The target is CD209 antigen-like protein B from oysters (Ostreidae), possibly a single domain of it.

Target sequence: MSIAALFMMLVIAQTSQGFSWVRGNRVCPRGWNLYGRHCYLFSKEKVNLKDAISKCADAVGSGRLAEVGGYREEKWLELQIKLRGMHDGVWMGASDILKENKFLKLSNARKIKYTNWNKGEPNNASKKEHCVEWVGNGKWNDNSCGKKNFFVCEHV

Starting minibinder sequence: MSSSEKEVRKKQYKTILKLLDELEEVVEEELKTGKAEQEVINYVEFIDLVVAGMMLANRELAKKMMEAIDGKVDAEKVEKLVKEFKKEVKSQ

Predicted structure:
């Protein structure tokens, strides 16, 4: 195999998967954890939802509360939350403030598709529980956005 | 600012403009009928959360909108602030 052919194969591999592969090698900022194409930060402090959103944005450019897109991401996050002892509720980036029971992603205002609600949730404690949290069994609950929770940031 | 951050900001601006357009429609309904007050509140509160996560967001305009819905909703003030906010975002 000529040197030119090897270089071409490396260039093709870089252009077809190169951006995500480069991100996988040394993408995440210090203290952030890689999963898939994104980096995640797990908080040491508890704050209300609005402050959690701001802290994620301040931690890195384009940082946001984590938004769960599927089962594998959910299970990885549940494991990380458990391993870090984040037992009392953990904020994620979804809310139904605009319309009760219509949960929208805070990043783009589009309806969430994947859910992992605890049995009987969301329970619609009618006027005050519009924000989404992981709870101790790894399932989701809605709760008051003023509650102080741990939180997970995502960097895309 | 990195290329990735610029792309995220463009999407944030697109999102906030869409929400402001929707809020403007709800405010018009409130001004015409007096029957959309809660929808105005819901949009202003949701926008306040979305803006809290924006690096370049003008949080002062979101704060003024939150003040305009505190107590009795001032739909005329919200309408004025929406137009000002849209103009500021479009200038980015």
């Amino acid at each position: 195999m000529s040197i030119a052919a090897l270089f071409m194969m490396l260039v093709i591999a870089q252009t077809s998967q190169g951006f995500s592969w480069v991100r996988g090698n040394r993408v995440c900022p210090r203290g952030w954890n890689l999963y898939g194409r994104h980096c995640y930060l797990f908080s040491k402090e508890k704050v209300n939802l609005k402050d959690a959103i701001s802290k994620c944005a301040d931690a890195v450019g384009s940082g946001r509360l984590a938004e769960v897109g599927g089962y594998r991401e959910e299970k990885w996050l549940e494991l990380q939350i458990k391993l870090r002892g984040m037992h009392d509720g953990v904020w994620m980036g979804a809310s139904d403030i605009l319309k009760e029971n219509k949960f929208l992603k805070l990043s783009n205002a589009r309806k969430i598709k994947y859910t992992n609600w605890n049995k009987g949730e969301p329970n619609n404690a009618s006027k005050k529980e519009h924000c989404v949290e992981w709870v101790g069994n790894g399932k989701w609950n809605d709760n008051s956005c003023g509650k102080k929770n741990f939180f997970v940031c995502e960097h895309v | 600012m990195s290329s990735s951050e610029k792309e995220v900001r463009k999407k944030q601006y697109k999102t906030i403009l869409k929400l402001l357009d929707e809020l403007e429609e709800v405010v018009e309904e409130e001004l015409k009928t007096g029957k959309a007050e809660q929808e105005v509140i819901n949009y202003v509160e949701f926008i306040d959360l979305v803006v809290a996560g924006m690096m370049l967001a003008n949080r002062e305009l979101a704060k003024k909108m939150m003040e305009a819905i505190d107590g009795k909703v001032d739909a005329e003030k919200v309408e004025k602030l929406v137009k000002e906010f849209k103009k500021e975002v479009k200038s980015q």

All structures and binding effects described here are predicted by computation, and none has been measured.

The first variant makes two changes in the binder's first helix, Glu5Tyr and Val8Ile. Glu5 rests against Gly61 in a target loop, and Val8 against the neighboring Ser62. Predicted binding is essentially unchanged, so the starting design remains the baseline. Tyr5 finds no lasting partner, and Ile8 only grazes the target's Ser62 and Val156. The extra bulk appears to add no useful contact.

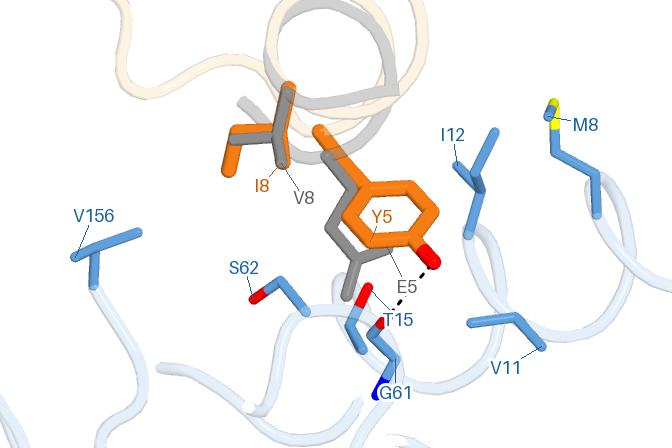
Glu5Tyr and Val8Ile near target Gly61, Ser62 and Val156, with the old binder laid onto the new pose, old side chains in gray, new ones in orange and target residues in blue. Dashes in these pictures mark polar contacts in a single prediction; the text goes by what most predictions agree on, which may be fewer bonds.

Gly53Tyr puts a large ring on the second helix, where the glycine lightly brushes target Ile53, Ala57 and Gly63. The variant scores far below the baseline and is dropped. It cannot be placed reliably on the target. A likely explanation is that the two proteins approach too closely here to admit a tyrosine.

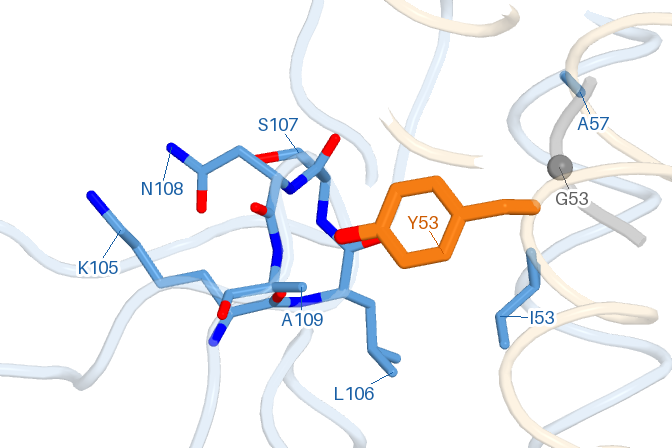
Gly53Tyr laid onto the baseline pose, near target Ile53, Ala57 and Lys105 through Ala109.

Ser4Leu comes paired with Asp48Ala. In the first helix, Ser4 just reaches the target's terminal Val156, while in the second, Asp48 lies against target Lys50 and forms a salt bridge with it. The result is a large predicted loss. Neither new side chain keeps a consistent contact. Removing the polar partner of Lys50 may contribute, but its effect cannot be separated from that of the leucine.

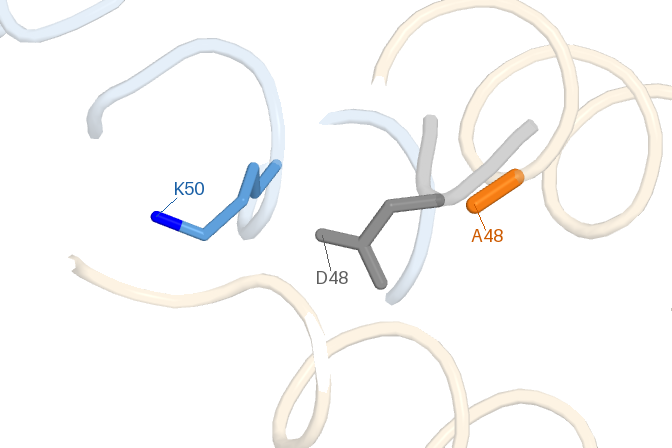
Asp48Ala beside target Lys50.

Asn42His and Glu45Lys alter successive turns of the second helix. Asn42 sits against Ile97 in a target loop, and Glu45 skims the same residue. Together the changes bring a large predicted loss, with no dependable binding arrangement. A bulkier ring or the reversed charge could disturb this edge of the interface, though the old contacts do not say which.

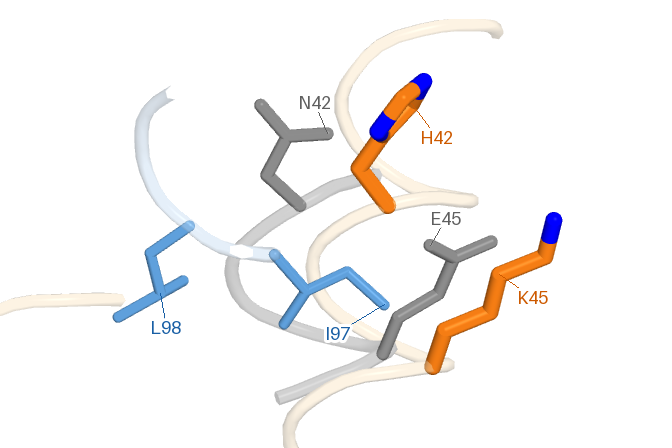
Asn42His and Glu45Lys near target Ile97 and Leu98.

Phe46Val shrinks a second-helix residue whose ring lies among the target's Ile97, Leu98, Leu104, Leu106 and Ala109. This variant falls far below the baseline in the prediction, and its position on the target becomes uncertain. Valine is hydrophobic, but it may be too short to cover enough of this nonpolar patch.

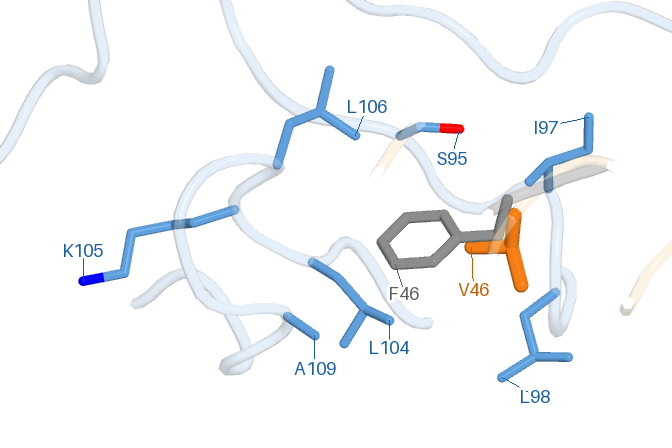
Phe46Val among target Ile97, Leu98, Leu104, Leu106 and Ala109.

Ser4Arg replaces the small serine at the fringe of target Val156 with a long, positively charged side chain. It gives a predicted gain and becomes the new baseline. Arg4 lies against Val156 and donates a hydrogen bond to its backbone. Length combined with a polar tip probably lets it engage the end of the target chain, and this seems to outweigh the like charge of target Arg26 nearby.

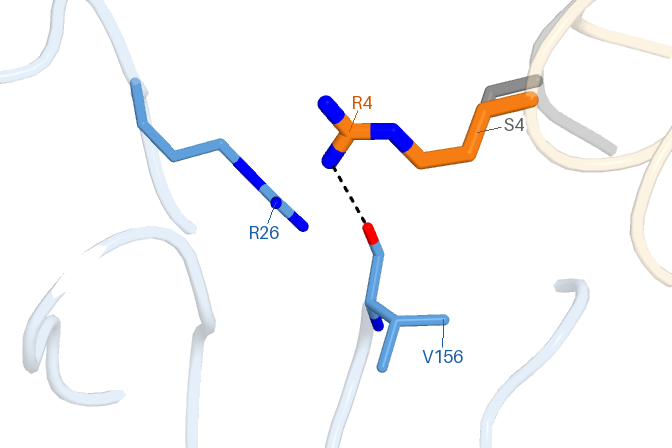
Ser4Arg with target Arg26 and Val156.

With Arg4 in place, the next variant combines Val8Gln and Leu49Asp. Val8 contacts target Ser62, and the binder's Leu49, in the second helix, nestles among target Leu49, Lys50, Ile53, Ile97 and Leu106. The pair scores far below the baseline. Gln8 has no stable contact, while Asp49 forms a salt bridge with Lys50 and keeps Ile53 but leaves the other nonpolar partners. A few contacts appear elsewhere, yet Arg4 loses its hydrogen bond, and binder Thr15 and Leu19 part from target Asn108 and Ala109. A short carboxylate may be costly in such hydrophobic surroundings, although Gln8 could share the blame.

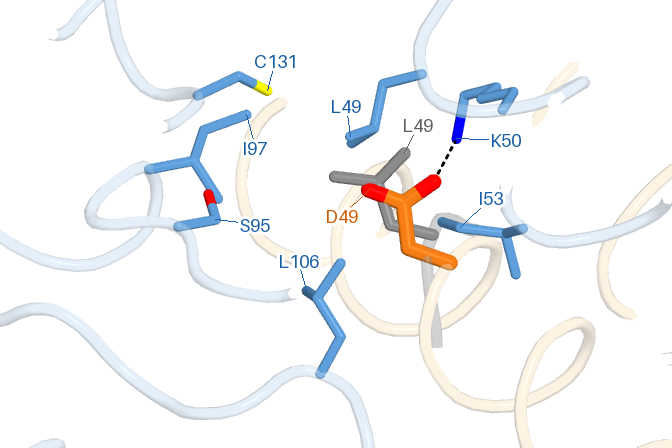
Leu49Asp among target Leu49, Lys50, Ile53, Ile97 and Leu106.

Asn42Ile and Ala52Ile introduce two branched side chains into the second helix. Asn42 adjoins target Ile97. Ala52 fits against target Ile53, with its backbone hydrogen-bonded to target Ser54. A large predicted loss follows, and no trustworthy complex emerges. The backbone bond implies a close approach that isoleucine might obstruct. However, both variants that replace Asn42 have scored poorly, so that change is also a candidate.

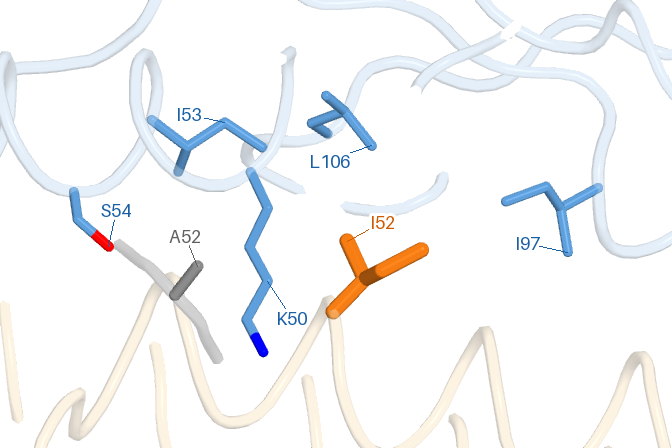
Ala52Ile laid onto the baseline pose, near target Lys50, Ile53 and Ser54.

Val8Phe is combined with Leu56Lys. Val8 touches target Ser62, whereas Leu56, in the third helix, has no regular target contact. The variant scores above the baseline, and both changes are carried forward with Arg4. Phe8 spans target Ser62 and Arg64, and Lys56 comes just within reach of target Asp58. Binder Arg9 now hydrogen-bonds to the backbone of target Gly61, binder Arg59 meets target Ser54, and Arg4 sits near the like charge of target Arg37. The ring plausibly covers more of the loop, and the lysine may suit the nearby acid, but neither can be credited alone.

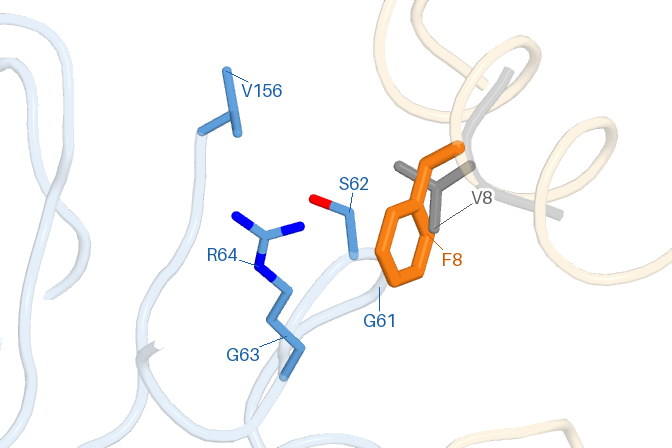
Val8Phe beside the target loop from Gly61 to Arg64 and Val156.

Lys18Met and Asp48Asn each remove a charge. Lys18, in the first helix, has no persistent partner on the target, while Asp48 holds the salt bridge to target Lys50. The predicted outcome is level with the baseline, which is retained. Met18 grazes target Ala109, Asn48 keeps only a faint contact with Lys50, and Phe8 picks up target Val156. The salt bridge therefore looks dispensable here, at least with a polar residue of similar size in its place and Met18 alongside.

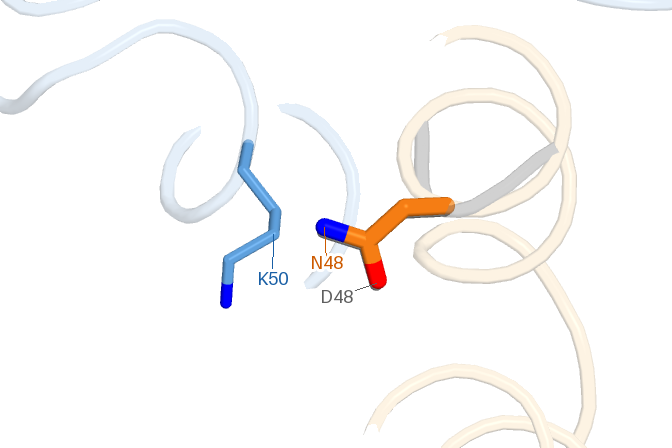
Asp48Asn beside target Lys50.

Val50Met lengthens a second-helix side chain that only brushes target Leu106. The prediction shows no clear gain or loss, and valine stays. Met50 reaches target Leu106, Asn108 and Ala109, but binder Leu19 loses its contact with Ala109. The methionine may simply take over surface that was already covered.

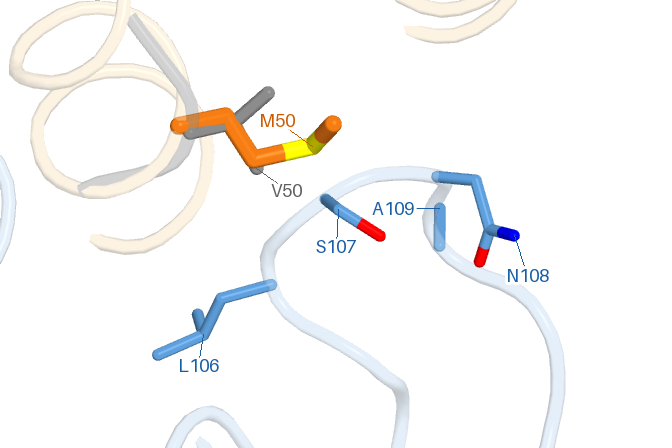
Val50Met along target Leu106, Ser107, Asn108 and Ala109.

Glu5Asn shortens and neutralizes a residue that now lies against both Gly61 and Ser62 of the target. It scores about even with the baseline and is not kept. Asn5 still contacts Gly61 and makes a hydrogen bond to Ser62. At an interface edge, such a bond may be worth little more than the bonds to water that it replaces.

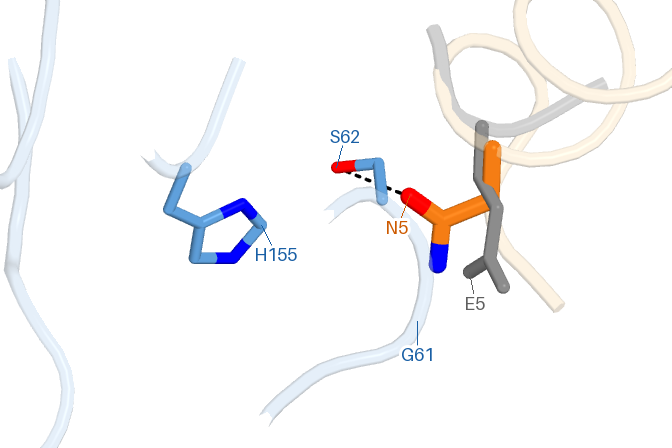
Glu5Asn near target Gly61, Ser62 and His155.

Phe46Ile exchanges the ring that contacts target Ile97, Leu98, Leu104, Leu106 and Ala109 for a branched aliphatic group. Predicted binding holds about steady, and the baseline keeps phenylalanine. Ile46 retains only Ile97 and Leu98, while binder Asn42 shifts from Ile97 to Leu98. An aromatic ring is apparently not required. Isoleucine's extra carbon may explain why it fares better than valine did, but this baseline also carries Arg4, Phe8 and Lys56, which could cushion the lost contacts.

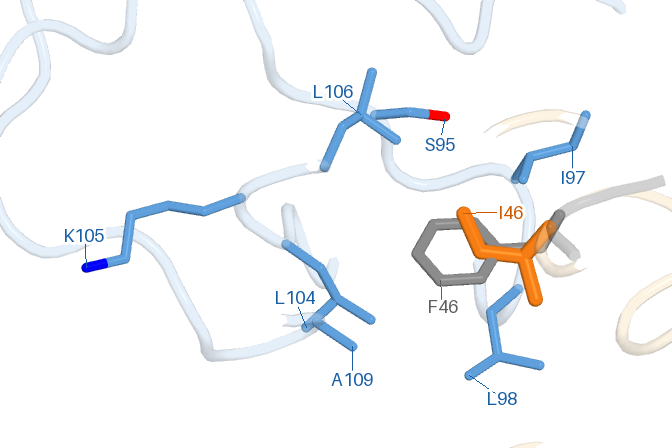
Phe46Ile among target Ile97, Leu98, Leu104, Leu106 and Ala109.

Glu45Met substitutes a nonpolar chain for the glutamate, which in this baseline leans on target Ile97. The variant scores neither clearly above nor below the baseline and is set aside. Met45 meets the same Ile97. The contact probably depends on the carbon stem that both residues offer, with little need for the negative charge.

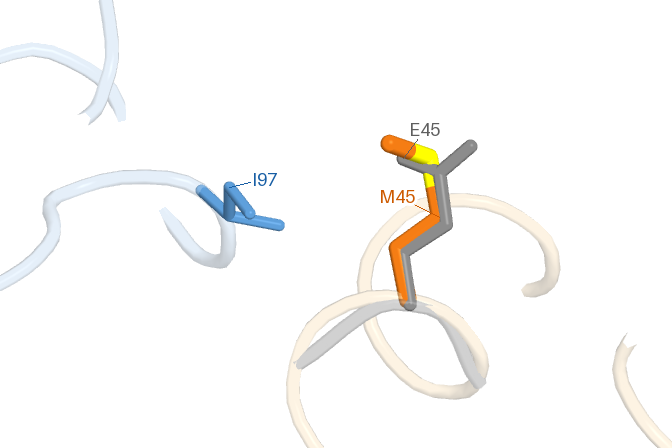
Glu45Met beside target Ile97.

Leu49Arg puts a positive charge where the binder's leucine contacts target Leu49, Lys50, Ile53 and Leu106. There is no appreciable predicted difference, so leucine remains. Arg49 lies along target Ile53 and Ile97, and binder Asn42 loses its hold on Ile97. Unlike aspartate, arginine has a long stem that could supply nonpolar contact while carrying its charge toward solvent.

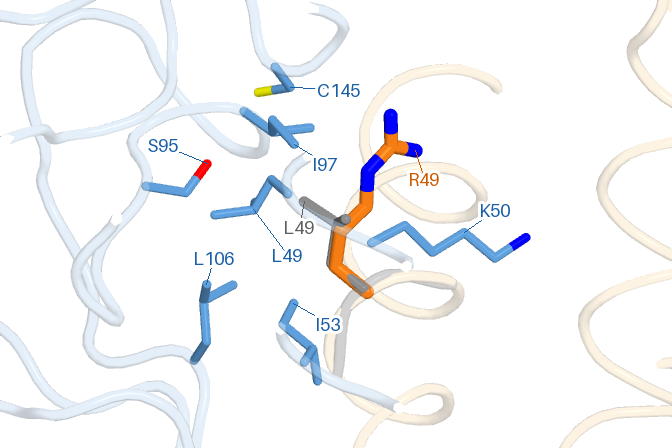
Leu49Arg among target Leu49, Lys50, Ile53, Ile97 and Leu106.

Leu19Ile moves the branch point of a first-helix side chain that rests on target Ala109. The variant matches the baseline in the prediction and is not adopted. Ile19 preserves the Ala109 contact, suggesting that either isomer presents a suitable surface to this small residue.

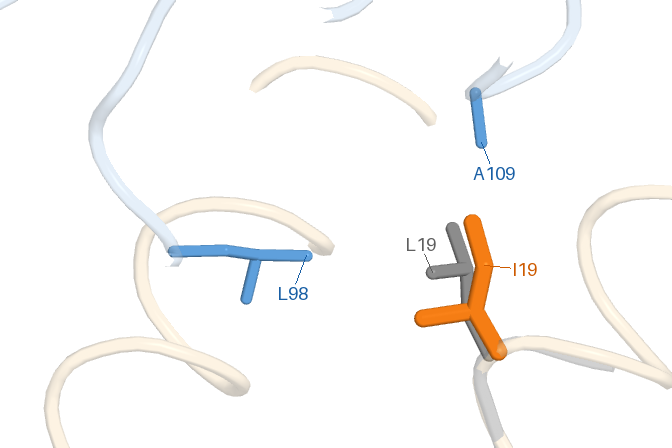
Leu19Ile near target Leu98 and Ala109.

Leu19Phe and Asp48Tyr add two aromatic rings, one in place of the leucine at target Ala109 and the other in place of the aspartate paired with target Lys50. The predicted loss is large, and both are discarded. Phe19 reaches target Leu98 as well as Ala109, and Tyr48 lies against Lys50 without a salt bridge. Elsewhere, Phe8 loses target Arg64 and Asn42 moves from Ile97 to Leu98. Since the variant with Asn48 tolerated losing the bridge, the added bulk may be shifting the binder, though either ring could be responsible.

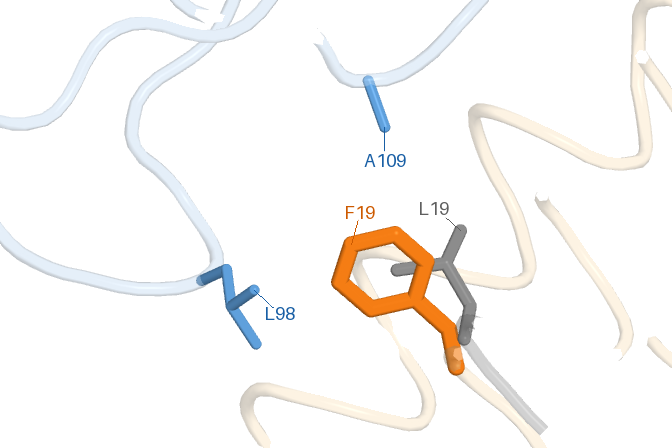
Leu19Phe near target Leu98 and Ala109.

Leu49Lys places a flexible, positively charged chain at the binder position that meets target Leu49, Lys50, Ile53 and Leu106. It scores on a par with the baseline, which stands. Lys49 contacts only target Ile97. As with arginine, a long stem may partly substitute for leucine, but the contacts do not explain why giving up so much costs so little.

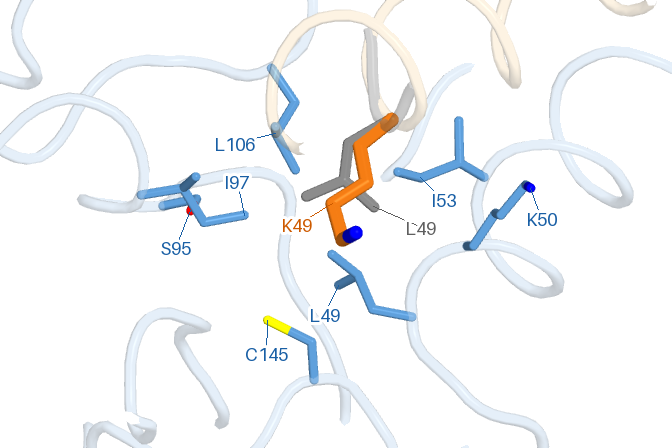
Leu49Lys among target Leu49, Lys50, Ile53, Ile97 and Leu106.

The best design overall carries Ser4Arg, Val8Phe and Leu56Lys. It scores above the starting design, and its interface is predicted with confidence.

Final sequence: MSSREKEFRKKQYKTILKLLDELEEVVEEELKTGKAEQEVINYVEFIDLVVAGMMKANRELAKKMMEAIDGKVDAEKVEKLVKEFKKEVKSQ

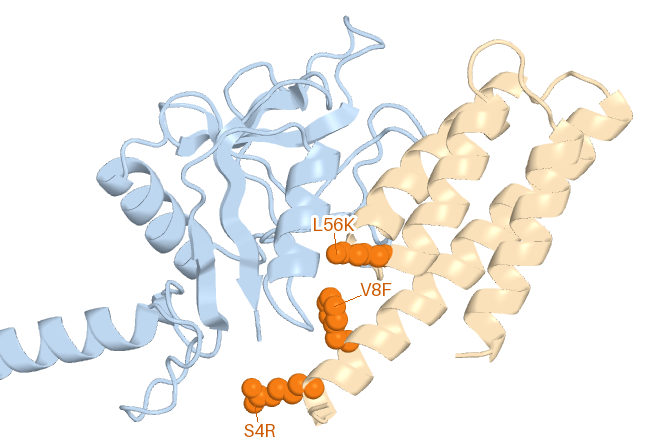
The final complex, with the target in pale blue, the binder in pale orange and the side chains that differ from the start as orange spheres.

The predictions favor a binder whose second helix covers the target's nonpolar surface around Ile53, Ile97, Leu98, Leu104 and Leu106. Binder position 46 suits a substantial hydrophobic residue: phenylalanine reaches furthest, isoleucine is tolerated in the improved design, and valine scores poorly in the starting one. Position 49 accepts leucine or the long stems of arginine and lysine, while aspartate appears only in a losing pair. Near the target helix bearing Ile53 and Ser54, the models favor keeping the binder's Gly53 small, and probably Ala52 too. Aspartate or asparagine is the safer choice at position 48, facing target Lys50, and Asn42 is best retained, although the evidence for both comes from paired changes.

The predicted gains lie around this center. Arginine at binder position 4 reaches the target's terminal Val156 and is the only change shown to help by itself. Phe8, against target Ser62 and Arg64, helps in combination with Lys56 near target Asp58. In the final model they are supported by binder Arg9, hydrogen-bonded to the backbone of target Gly61, and binder Arg59, which forms a salt bridge with Asp58. Binder positions 5, 19, 45 and 50 tolerate modest substitutions without predicted benefit. The predictions argue against crowding the close approach of the helices, adding rings at positions 19 and 48 together, and assuming that an extra contact or salt bridge will by itself improve a design.